# Side-chain preferences at a nanobody interface with NAD(P)H-hydrate epimerase

A proline in a surface loop of bacterial NAD(P)H-hydrate epimerase marks the site examined here, its nonpolar ring sharing the surface with helical leucines and several charged side chains. The binder is a 120-residue nanobody, and each variant is compared with the baseline, the best design up to that point. All structures and outcomes are computational predictions, and none has been confirmed by experiment.

Target sequence: MGYLLADWIKVPTITTDQMREVDRLMIEEFNVQLLQMMENAGRNLAELARRLLGGSVGGRLISIGIGKGNNGGGGQVAARHLSNWGATVMLLAESDSFSGTPEEQWKILQQLPIESRFGDSVSDTFEEHRPHLVIDAVIGYGLTGSPSGWSAHIIECINQLDCPTLALDLPSGLDGTTGETHEPCVKATSTLTLALPKIGLISKHAQKVTGTLYLADISVPPALYEKLGIPAKPIFVRDTIIKLEPIEAK

Starting nanobody sequence: QVQLVESGGGMVQPGGSLRLSCAASGFTSNGFRSSWVRRAPGKGPEWVSDISLSGRYTWYADSVKGRFTISRDNAKNTLYLQMNSLKPEDTALYYCAREDMKDGKFQDHWGQGTQVTVSS

Co-folded model of the target and the binder:
């Protein structure tokens, strides 16, 4: 079990299998639904993006790469908040076909002044307009093997752009348990991981792609972690976003 | 201390050329956007061109496409704007700007500008 520091508090790390169990317990035993957790994740992602941009998003162009799963759903939530706060948001997705909770987020976005581009248009979109920030919401802790197809395409385009990049949960292409970077992997300038940091993030190898690491509150009760034998103290006492440091950083 | 210093401005006749330079000092290698912005007499700032850190991507305002070329030399920490086929409407004070990150926030840094005057 590895640890990171938030202020003076040790924050435990978890495996991706442990994170799957956290998600299951939240829904099945603690009755916190996926929609609620996704809202917290996406709202904190939007808030961190706003802080990184100096506290305001007016006049800023933010491009968001959206996978089909729940990580992409979190990116869609962030798109709504950022657009409502005055950013120009450009969505980048493989297609407009979504299911489950991500589909419900997509329906919301269709009512908003948010432009979307699909498929192979990613490079052309970047050539047309340079974003002030790119959000990687393509793949989270559910990575299985190397990214392929459209996911690999957008990761490569993001890396070639040399733009400030904020990854949701994990840089797409990073294994959250082993810390191994698959090919391709997003090279983020900042990463907002959720609930507890994935143990793969503490490796020196992973730090080359995570940038500055933050942790977002998705409202997981400490009692849930206790059921899993994870010794987590209250972390989000003053803020829903906490910067994480390696213990050896001092 | 971060600093941007523009040079290469001057007077030129319509159809002429100028090359602007912007020397940067005190910045880290982690800058992101580098830009040229101009301010014509009595007008607000007008974006002219951006270039990515690596130089791989360049962007131009429609009013200068095909006439102006942005470039950079990272070894010399210098940004350039080659201006060809100059028109009287290009007369302006030209600033370079650089986006950087300080204390976890993005900040824009600006030079003091170099005057370009295009007149017969």
């Amino acid at each position: 079990m590895g640890y990171l520091l938030a202020d003076w508090i040790k924050v435990p790390t978890i495996t991706t299998d442990q994170m799957r169990e956290v998600d299951r317990l939240m829904i099945e035993e603690f009755n916190v639904q996926l929609l609620q957790m996704m809202e917290n994740a996406g709202r904190n992602l939007a808030e961190l993006a706003r802080r990184l941009l100096g506290g305001s998003v007016g006049g800023r162009l933010i491009s968001i790469g959206i996978g089909k799963g729940n990580n992409g759903g979190g990116g869609q939530v962030a798109a709504r908040h950022l657009s409502n706060w005055g950013a120009t948001v450009m969505l980048l997705a493989e297609s407009d076909s979504f299911s489950g909770t991500p589909e419900e987020q997509w329906k919301i976005l269709q009512q908003l002044p948010i432009e979307s581009r699909f498929g192979d248009s990613v490079s052309d979109t970047f050539e047309e307009h340079r974003p002030h920030l790119v959000i990687d919401a393509v793949i989270g802790y559910g990575l299985t093997g190397s990214p392929s197809g459209w996911s690999a395409h957008i990761i490569e385009c993001i890396n070639q752009l040399d733009c400030p990049t904020l990854a949701l949960d994990l840089p797409s292409g990073l294994d959250g348990t082993t810390g191994e970077t698959h090919e391709p992997c997003v090279k983020a300038t900042s990463t907002l991981t959720l609930a507890l940091p994935k143990i793969g993030l503490i490796s020196k190898h992973a730090q080359k792609v995570t940038g500055t690491l933050y942790l977002a509150d998705i409202s997981v009760p400490p009692a849930l972690y206790e059921k899993l034998g994870i010794p987590a103290k209250p972390i989000f006492v003053r803020d829903t976003i906490i910067k994480l440091e390696p213990i050896e950083a001092k | 201390q971060v600093q941007l210093v523009e040079s290469g401005g001057g007077m030129v006749q319509p159809g002429g050329s100028l090359r602007l330079s912007c020397a940067a000092s005190g910045f880290t290698s982690n800058g992101f956007r580098s830009s040229w912005v101009r301010r014509a007499p009595g007008k607000g700032p007008e974006w002219v061109s951006d270039i990515s850190l690596s130089g791989r991507y360049t962007w131009y305002a429609d009013s200068v496409k095909g006439r102006f070329t942005i470039s950079r030399d990272n070894a010399k920490n210098t940004l350039y704007l080659q201006m060809n086929s100059l028109k009287p409407e290009d007369t302006a004070l030209y600033y370079c700007a650089r986006e950087d990150m300080k204390d976890g926030k993005f900040q824009d840094h600006w030079g003091q500008g170099t005057q370009v005057t295009v007149s017969s």

Residues are numbered sequentially along each chain, without an antibody numbering scheme. In the starting model, the binder's CDR1 lies against target P164 and R130, CDR2 covers the surface around target E127 and L161, and CDR3 reaches target L52.

## 1. G104Q

Binder G104, in CDR3, only grazes target R51 and L52. According to the prediction, the G104Q variant binds the target better than the starting design, and it becomes the baseline.

The glutamine hydrogen-bonds to target Y214 and rests against K243. Elsewhere, binder E99 gains a salt bridge with target R130, and binder F106 meets target L133. The benefit may come from the longer side chain's reach, from these accompanying adjustments, or from both.

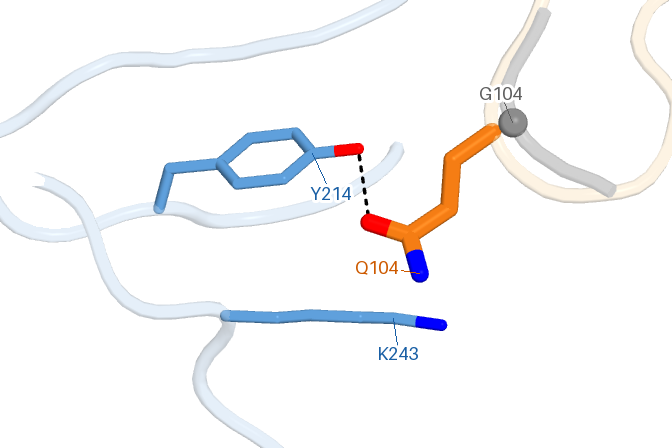
G104Q beside target Y214 and K243, with the old residue in gray, the new side chain in orange and target residues in blue. Throughout, dashed lines are the polar contacts of just the one model drawn; the text counts only contacts that most of the models share.

## 2. K105T

Binder K105, also in CDR3, brushes target R51, L52 and G54. K105T, when placed in the baseline, leaves predicted binding about where it was and is not kept.

Threonine sits more closely against target L52 and G54, while binder Q104 loses contact with target K243. These small effects may offset each other.

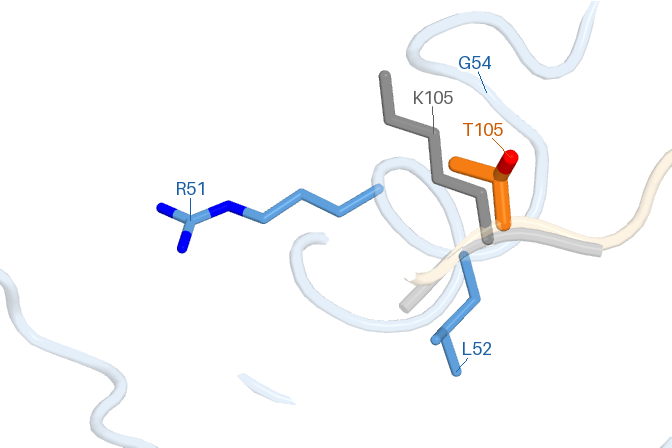
K105T with target R51, L52 and G54.

## 3. M101L

Binder M101, in CDR3, makes glancing contact with target L52, T189, S190 and T212. The binder bearing M101L is expected to stick to the target less well than the baseline, so methionine stays.

Leucine settles against target T189 alone. Its branched side chain may follow this surface less readily than flexible methionine does.

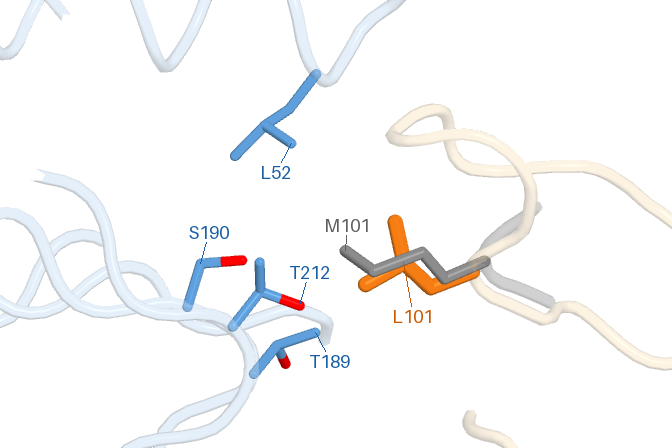
M101L with target L52, T189, S190 and T212.

## 4. F32G

Binder F32, in CDR1, lies against target P164 and T189. The prediction has the F32G variant binding far worse than the baseline, and it is rejected.

The binder can no longer be placed with confidence, so no new contacts can be described. Aromatic rings stack well against proline, and glycine probably removes such an anchor while also loosening the loop.

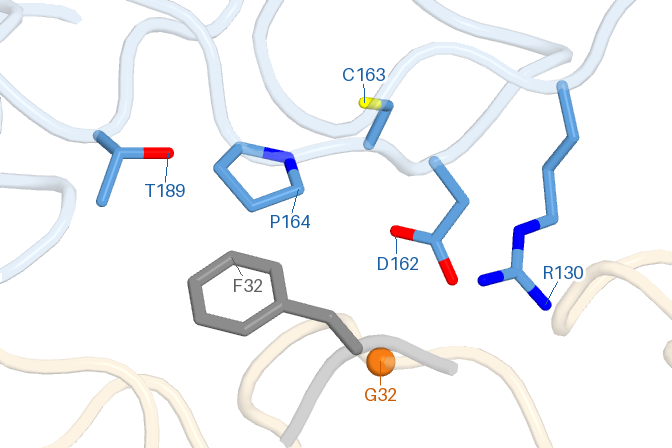
F32G with target R130, D162, C163, P164 and T189.

## 5. Y57R/W59Y

In CDR2, binder Y57 covers target F126, E127, Q160 and L161. Binder W59 hydrogen-bonds to the backbone of target F126 and leans on H129, R130 and L161. Placed in the baseline, Y57R/W59Y shifts predicted binding sharply for the worse, and neither change is kept.

The model yields no reliable arrangement of the complex. Arginine puts a charge where a ring met nonpolar surface, and tyrosine is unlikely to reproduce tryptophan's hydrogen-bond geometry. Either change, or both, could be responsible.

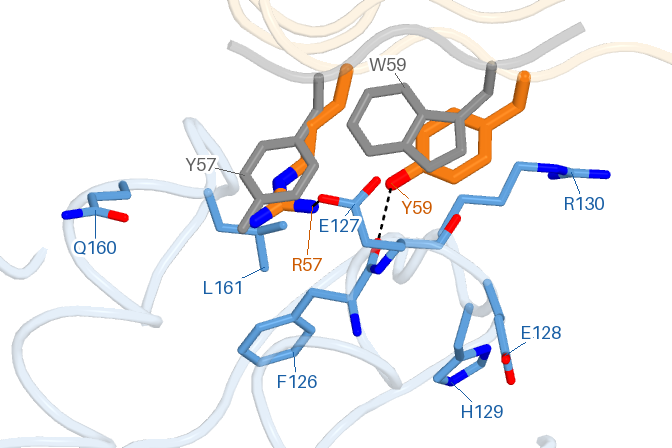
Y57R/W59Y with target F126 through R130, Q160 and L161.

## 6. F32D/Y57K

Binder F32 contacts target P164 and T189, while binder Y57 spans target F126, E127, Q160 and L161. The binder bearing F32D/Y57K is predicted to hold the target far more weakly than the baseline and is discarded.

Its position on the target is again uncertain. Exchanging rings for charged groups probably sacrifices nonpolar contact and makes burial costly, though the loss cannot be apportioned between the changes.

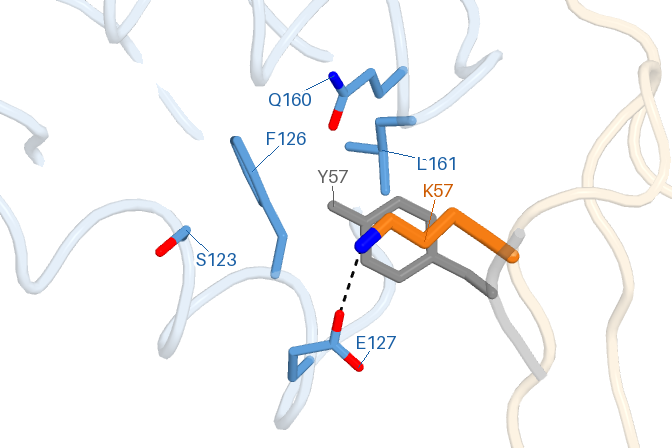
Y57K with target S123, F126, E127, Q160 and L161.

## 7. F106I

Binder F106, in CDR3, shares a backbone-to-backbone hydrogen bond with target L52 and sits among L52, L133, P164 and T189. According to the prediction, the F106I variant binds far better than the baseline, which it replaces.

Isoleucine keeps the backbone bond and the contacts with target L52 and P164. Meanwhile, binder R56 trades a salt bridge with target E127 for contact and a hydrogen bond with Q160. Although isoleucine touches less of the target, its compact shape may let the whole binder seat more comfortably.

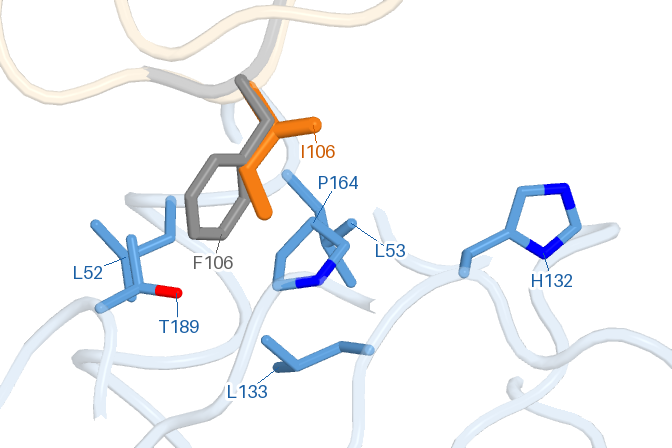
F106I with target L52, L133, P164 and T189.

## 8. K105T alongside I106

In the new baseline, binder K105 still skims target R51, L52 and G54. Introducing K105T here leaves computed binding essentially unchanged, and lysine is retained.

Threonine makes the same faint contacts, which suggests that lysine's length and charge contribute little at this position.

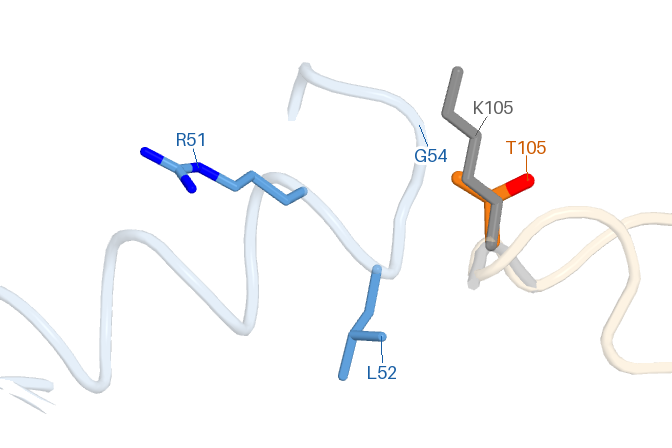
K105T near target R51, L52 and G54.

## 9. S54Y/K105V

Binder S54, in CDR2, hydrogen-bonds to target D162 through both backbone and side chain, while binder K105 lightly touches target R51, L52 and G54. The binder bearing S54Y/K105V is expected to stick better than the baseline, and both changes are carried forward.

Tyrosine rests against target D162 without serine's hydrogen bonds. Valine remains loosely engaged, now also brushing target L53. The ring's broader surface or valine's preference for an extended backbone could help, but neither change is tested alone.

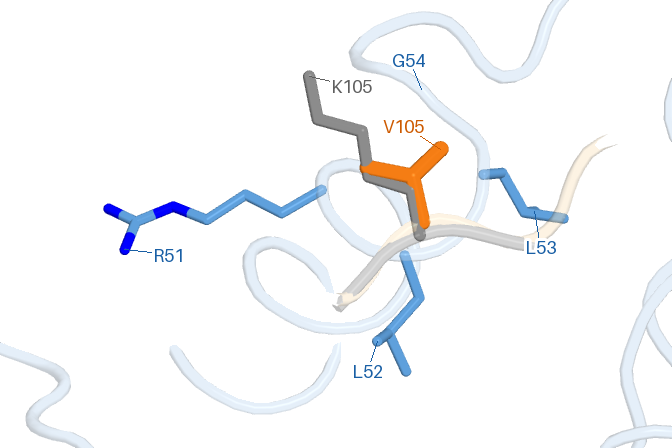
K105V with target R51, L52, L53 and G54.

## 10. Y57F

Binder Y57 bridges helical surfaces of the target at F126, E127, Q160 and L161. By the prediction, the Y57F variant binds much as the baseline does, and tyrosine stays.

Phenylalanine preserves the same contacts. The ring therefore appears to do the work, with little contribution from the hydroxyl.

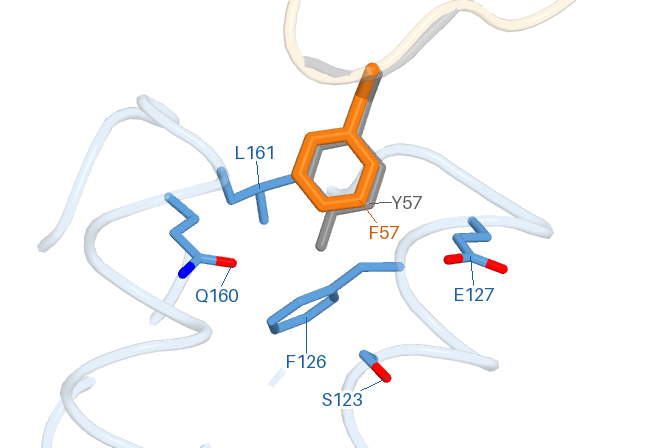
Y57F with target S123, F126, E127, Q160 and L161.

## 11. R33W

Binder R33, in CDR1, lies against target R130, bringing positive charges close together. R33W, when placed in the baseline, causes a large unfavorable shift in modelled binding and is dropped.

Tryptophan contacts target R130 and L161 and hydrogen-bonds to the L161 backbone. These apparently attractive contacts do not explain the loss, although the rigid, bulky ring may crowd its neighbors.

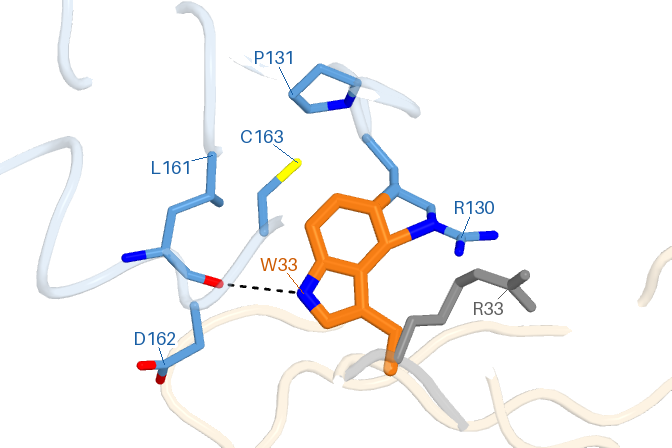
R33W with target R130, P131, L161, D162 and C163.

## 12. Q104I

Binder Q104 hydrogen-bonds to target Y214 and lies along K243. The binder bearing Q104I is predicted to stick less well than the baseline, so glutamine remains.

Isoleucine only grazes target R51, L52 and Y214, though binder M101 moves against target T189. A branched, nonpolar side chain may be awkward here, taking up room without offering a polar partner.

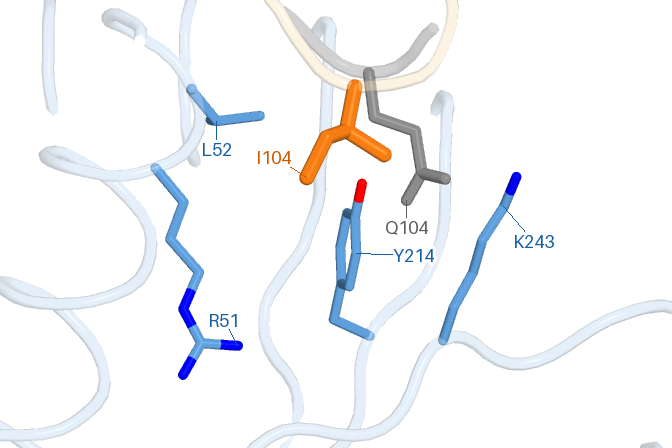
Q104I with target R51, L52, Y214 and K243.

## 13. I106F

Binder I106 touches target L52 and P164 and forms the backbone hydrogen bond with L52. According to the prediction, the I106F variant binds far worse than the baseline, and isoleucine is kept.

Phenylalanine retains these interactions and regains target L133 and T189. The result agrees with variant 7 and suggests that fit matters more here than breadth of contact.

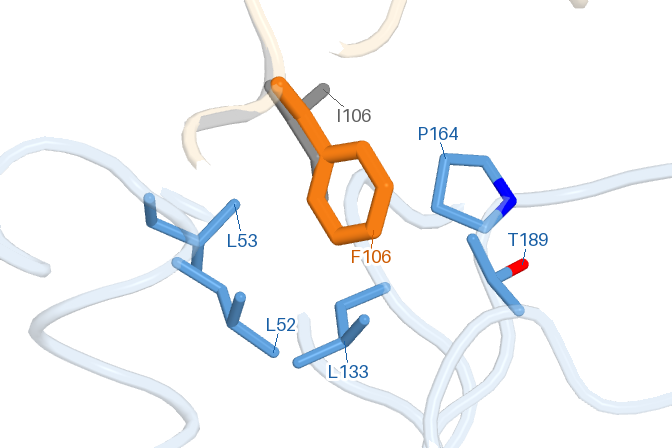
I106F with target L52, L53, L133, P164 and T189.

## 14. Q104G

Q104G removes the binder side chain that reaches target Y214 and K243. Placed in the baseline, it leaves predicted binding roughly where it was and is not adopted.

Glycine again merely brushes target R51 and L52. Glutamine's advantage in variant 1 thus seems to depend on the surrounding sequence. Because its hydrogen bond is dispensable here, the penalty in variant 12 more likely reflects isoleucine itself than the missing bond.

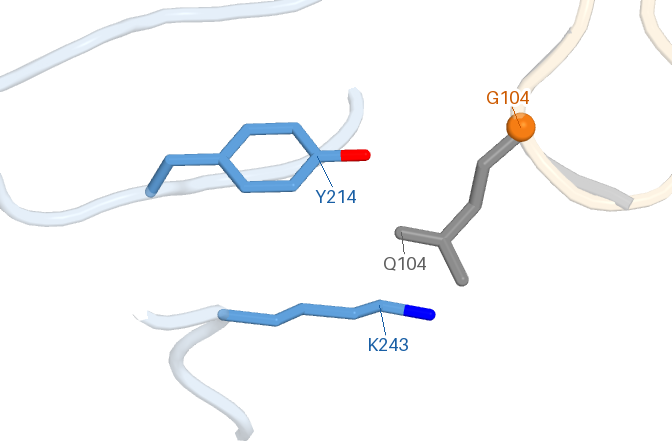
Q104G with target Y214 and K243.

## 15. R33A/I106Y

Binder R33 adjoins target R130, and binder I106 engages target L52 and P164. The binder bearing R33A/I106Y is expected to hold the target far less well than the baseline and is set aside.

Alanine still touches target R130, now without a like charge. Tyrosine keeps isoleucine's interactions and adds hydrogen bonds to target T189 and S190. The phenylalanine results make a ring at binder position 106 a plausible liability, but losing the arginine may also matter.

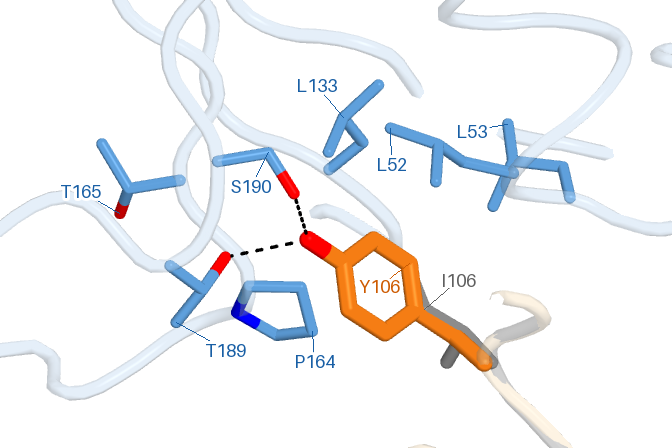
I106Y with target L52, L133, P164, T189 and S190.

## 16. F32L

Binder F32 now lies across target C163, P164 and T189. In the prediction, the F32L variant binds far worse than the baseline, and phenylalanine stays.

Leucine reaches only target P164. Together with F32G, this suggests that the position needs a broad, flat ring and that nonpolar character alone is insufficient.

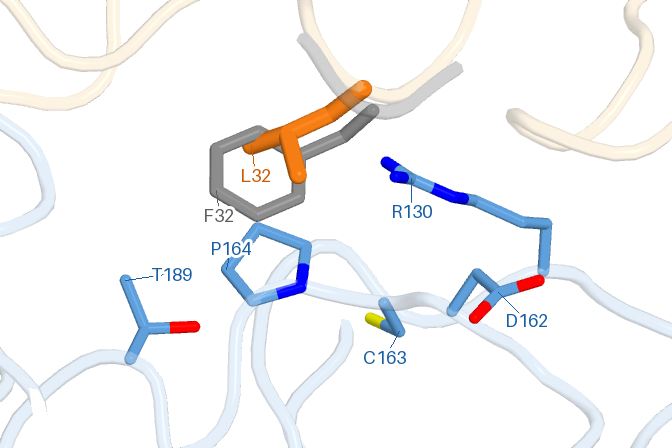
F32L with target R130, D162, C163, P164 and T189.

## The resulting design and the target's preferences

The best design is variant 9, which carries S54Y/G104Q/K105V/F106I relative to the start. It is predicted to bind far better than the starting nanobody, and its interface is modelled with confidence.

Final nanobody sequence: QVQLVESGGGMVQPGGSLRLSCAASGFTSNGFRSSWVRRAPGKGPEWVSDISLYGRYTWYADSVKGRFTISRDNAKNTLYLQMNSLKPEDTALYYCAREDMKDQVIQDHWGQGTQVTVSS

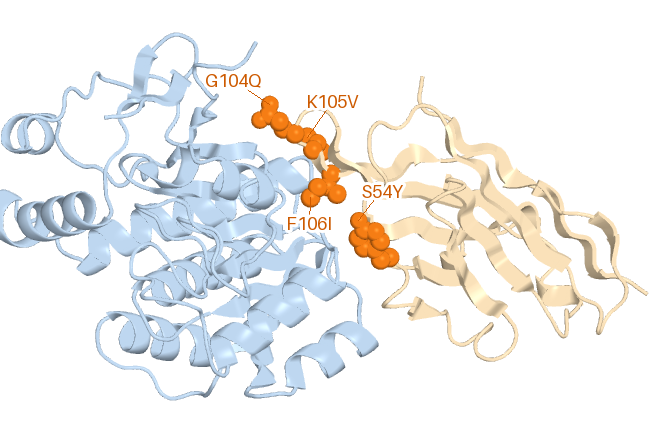
The whole final complex, with the target in pale blue, the binder in pale orange and side chains that differ from the start as orange spheres.

The predictions favor a binder that meets target P164 with differently shaped nonpolar side chains: phenylalanine at position 32 and compact isoleucine at 106, whose backbone bonds to target L52. They also favor an aromatic CDR2 around target F126 and L161. Tyrosine or phenylalanine serves at binder position 57, alongside W59 and its hydrogen bonds to the target backbone, although W59 is never varied alone.

In the binder, R33 is best retained despite its proximity to target R130, which pairs with binder E99, and methionine is preferred to leucine at 101. Position 104 accepts glutamine or glycine in the final setting, position 105 tolerates lysine or threonine, and Y54 with V105 is favored as a pair. The predictions discourage smaller side chains at 32, replacing the interface's aromatic rings with charged groups, tryptophan at 33, isoleucine at 104, and phenylalanine or possibly tyrosine at 106, even where a change adds contacts.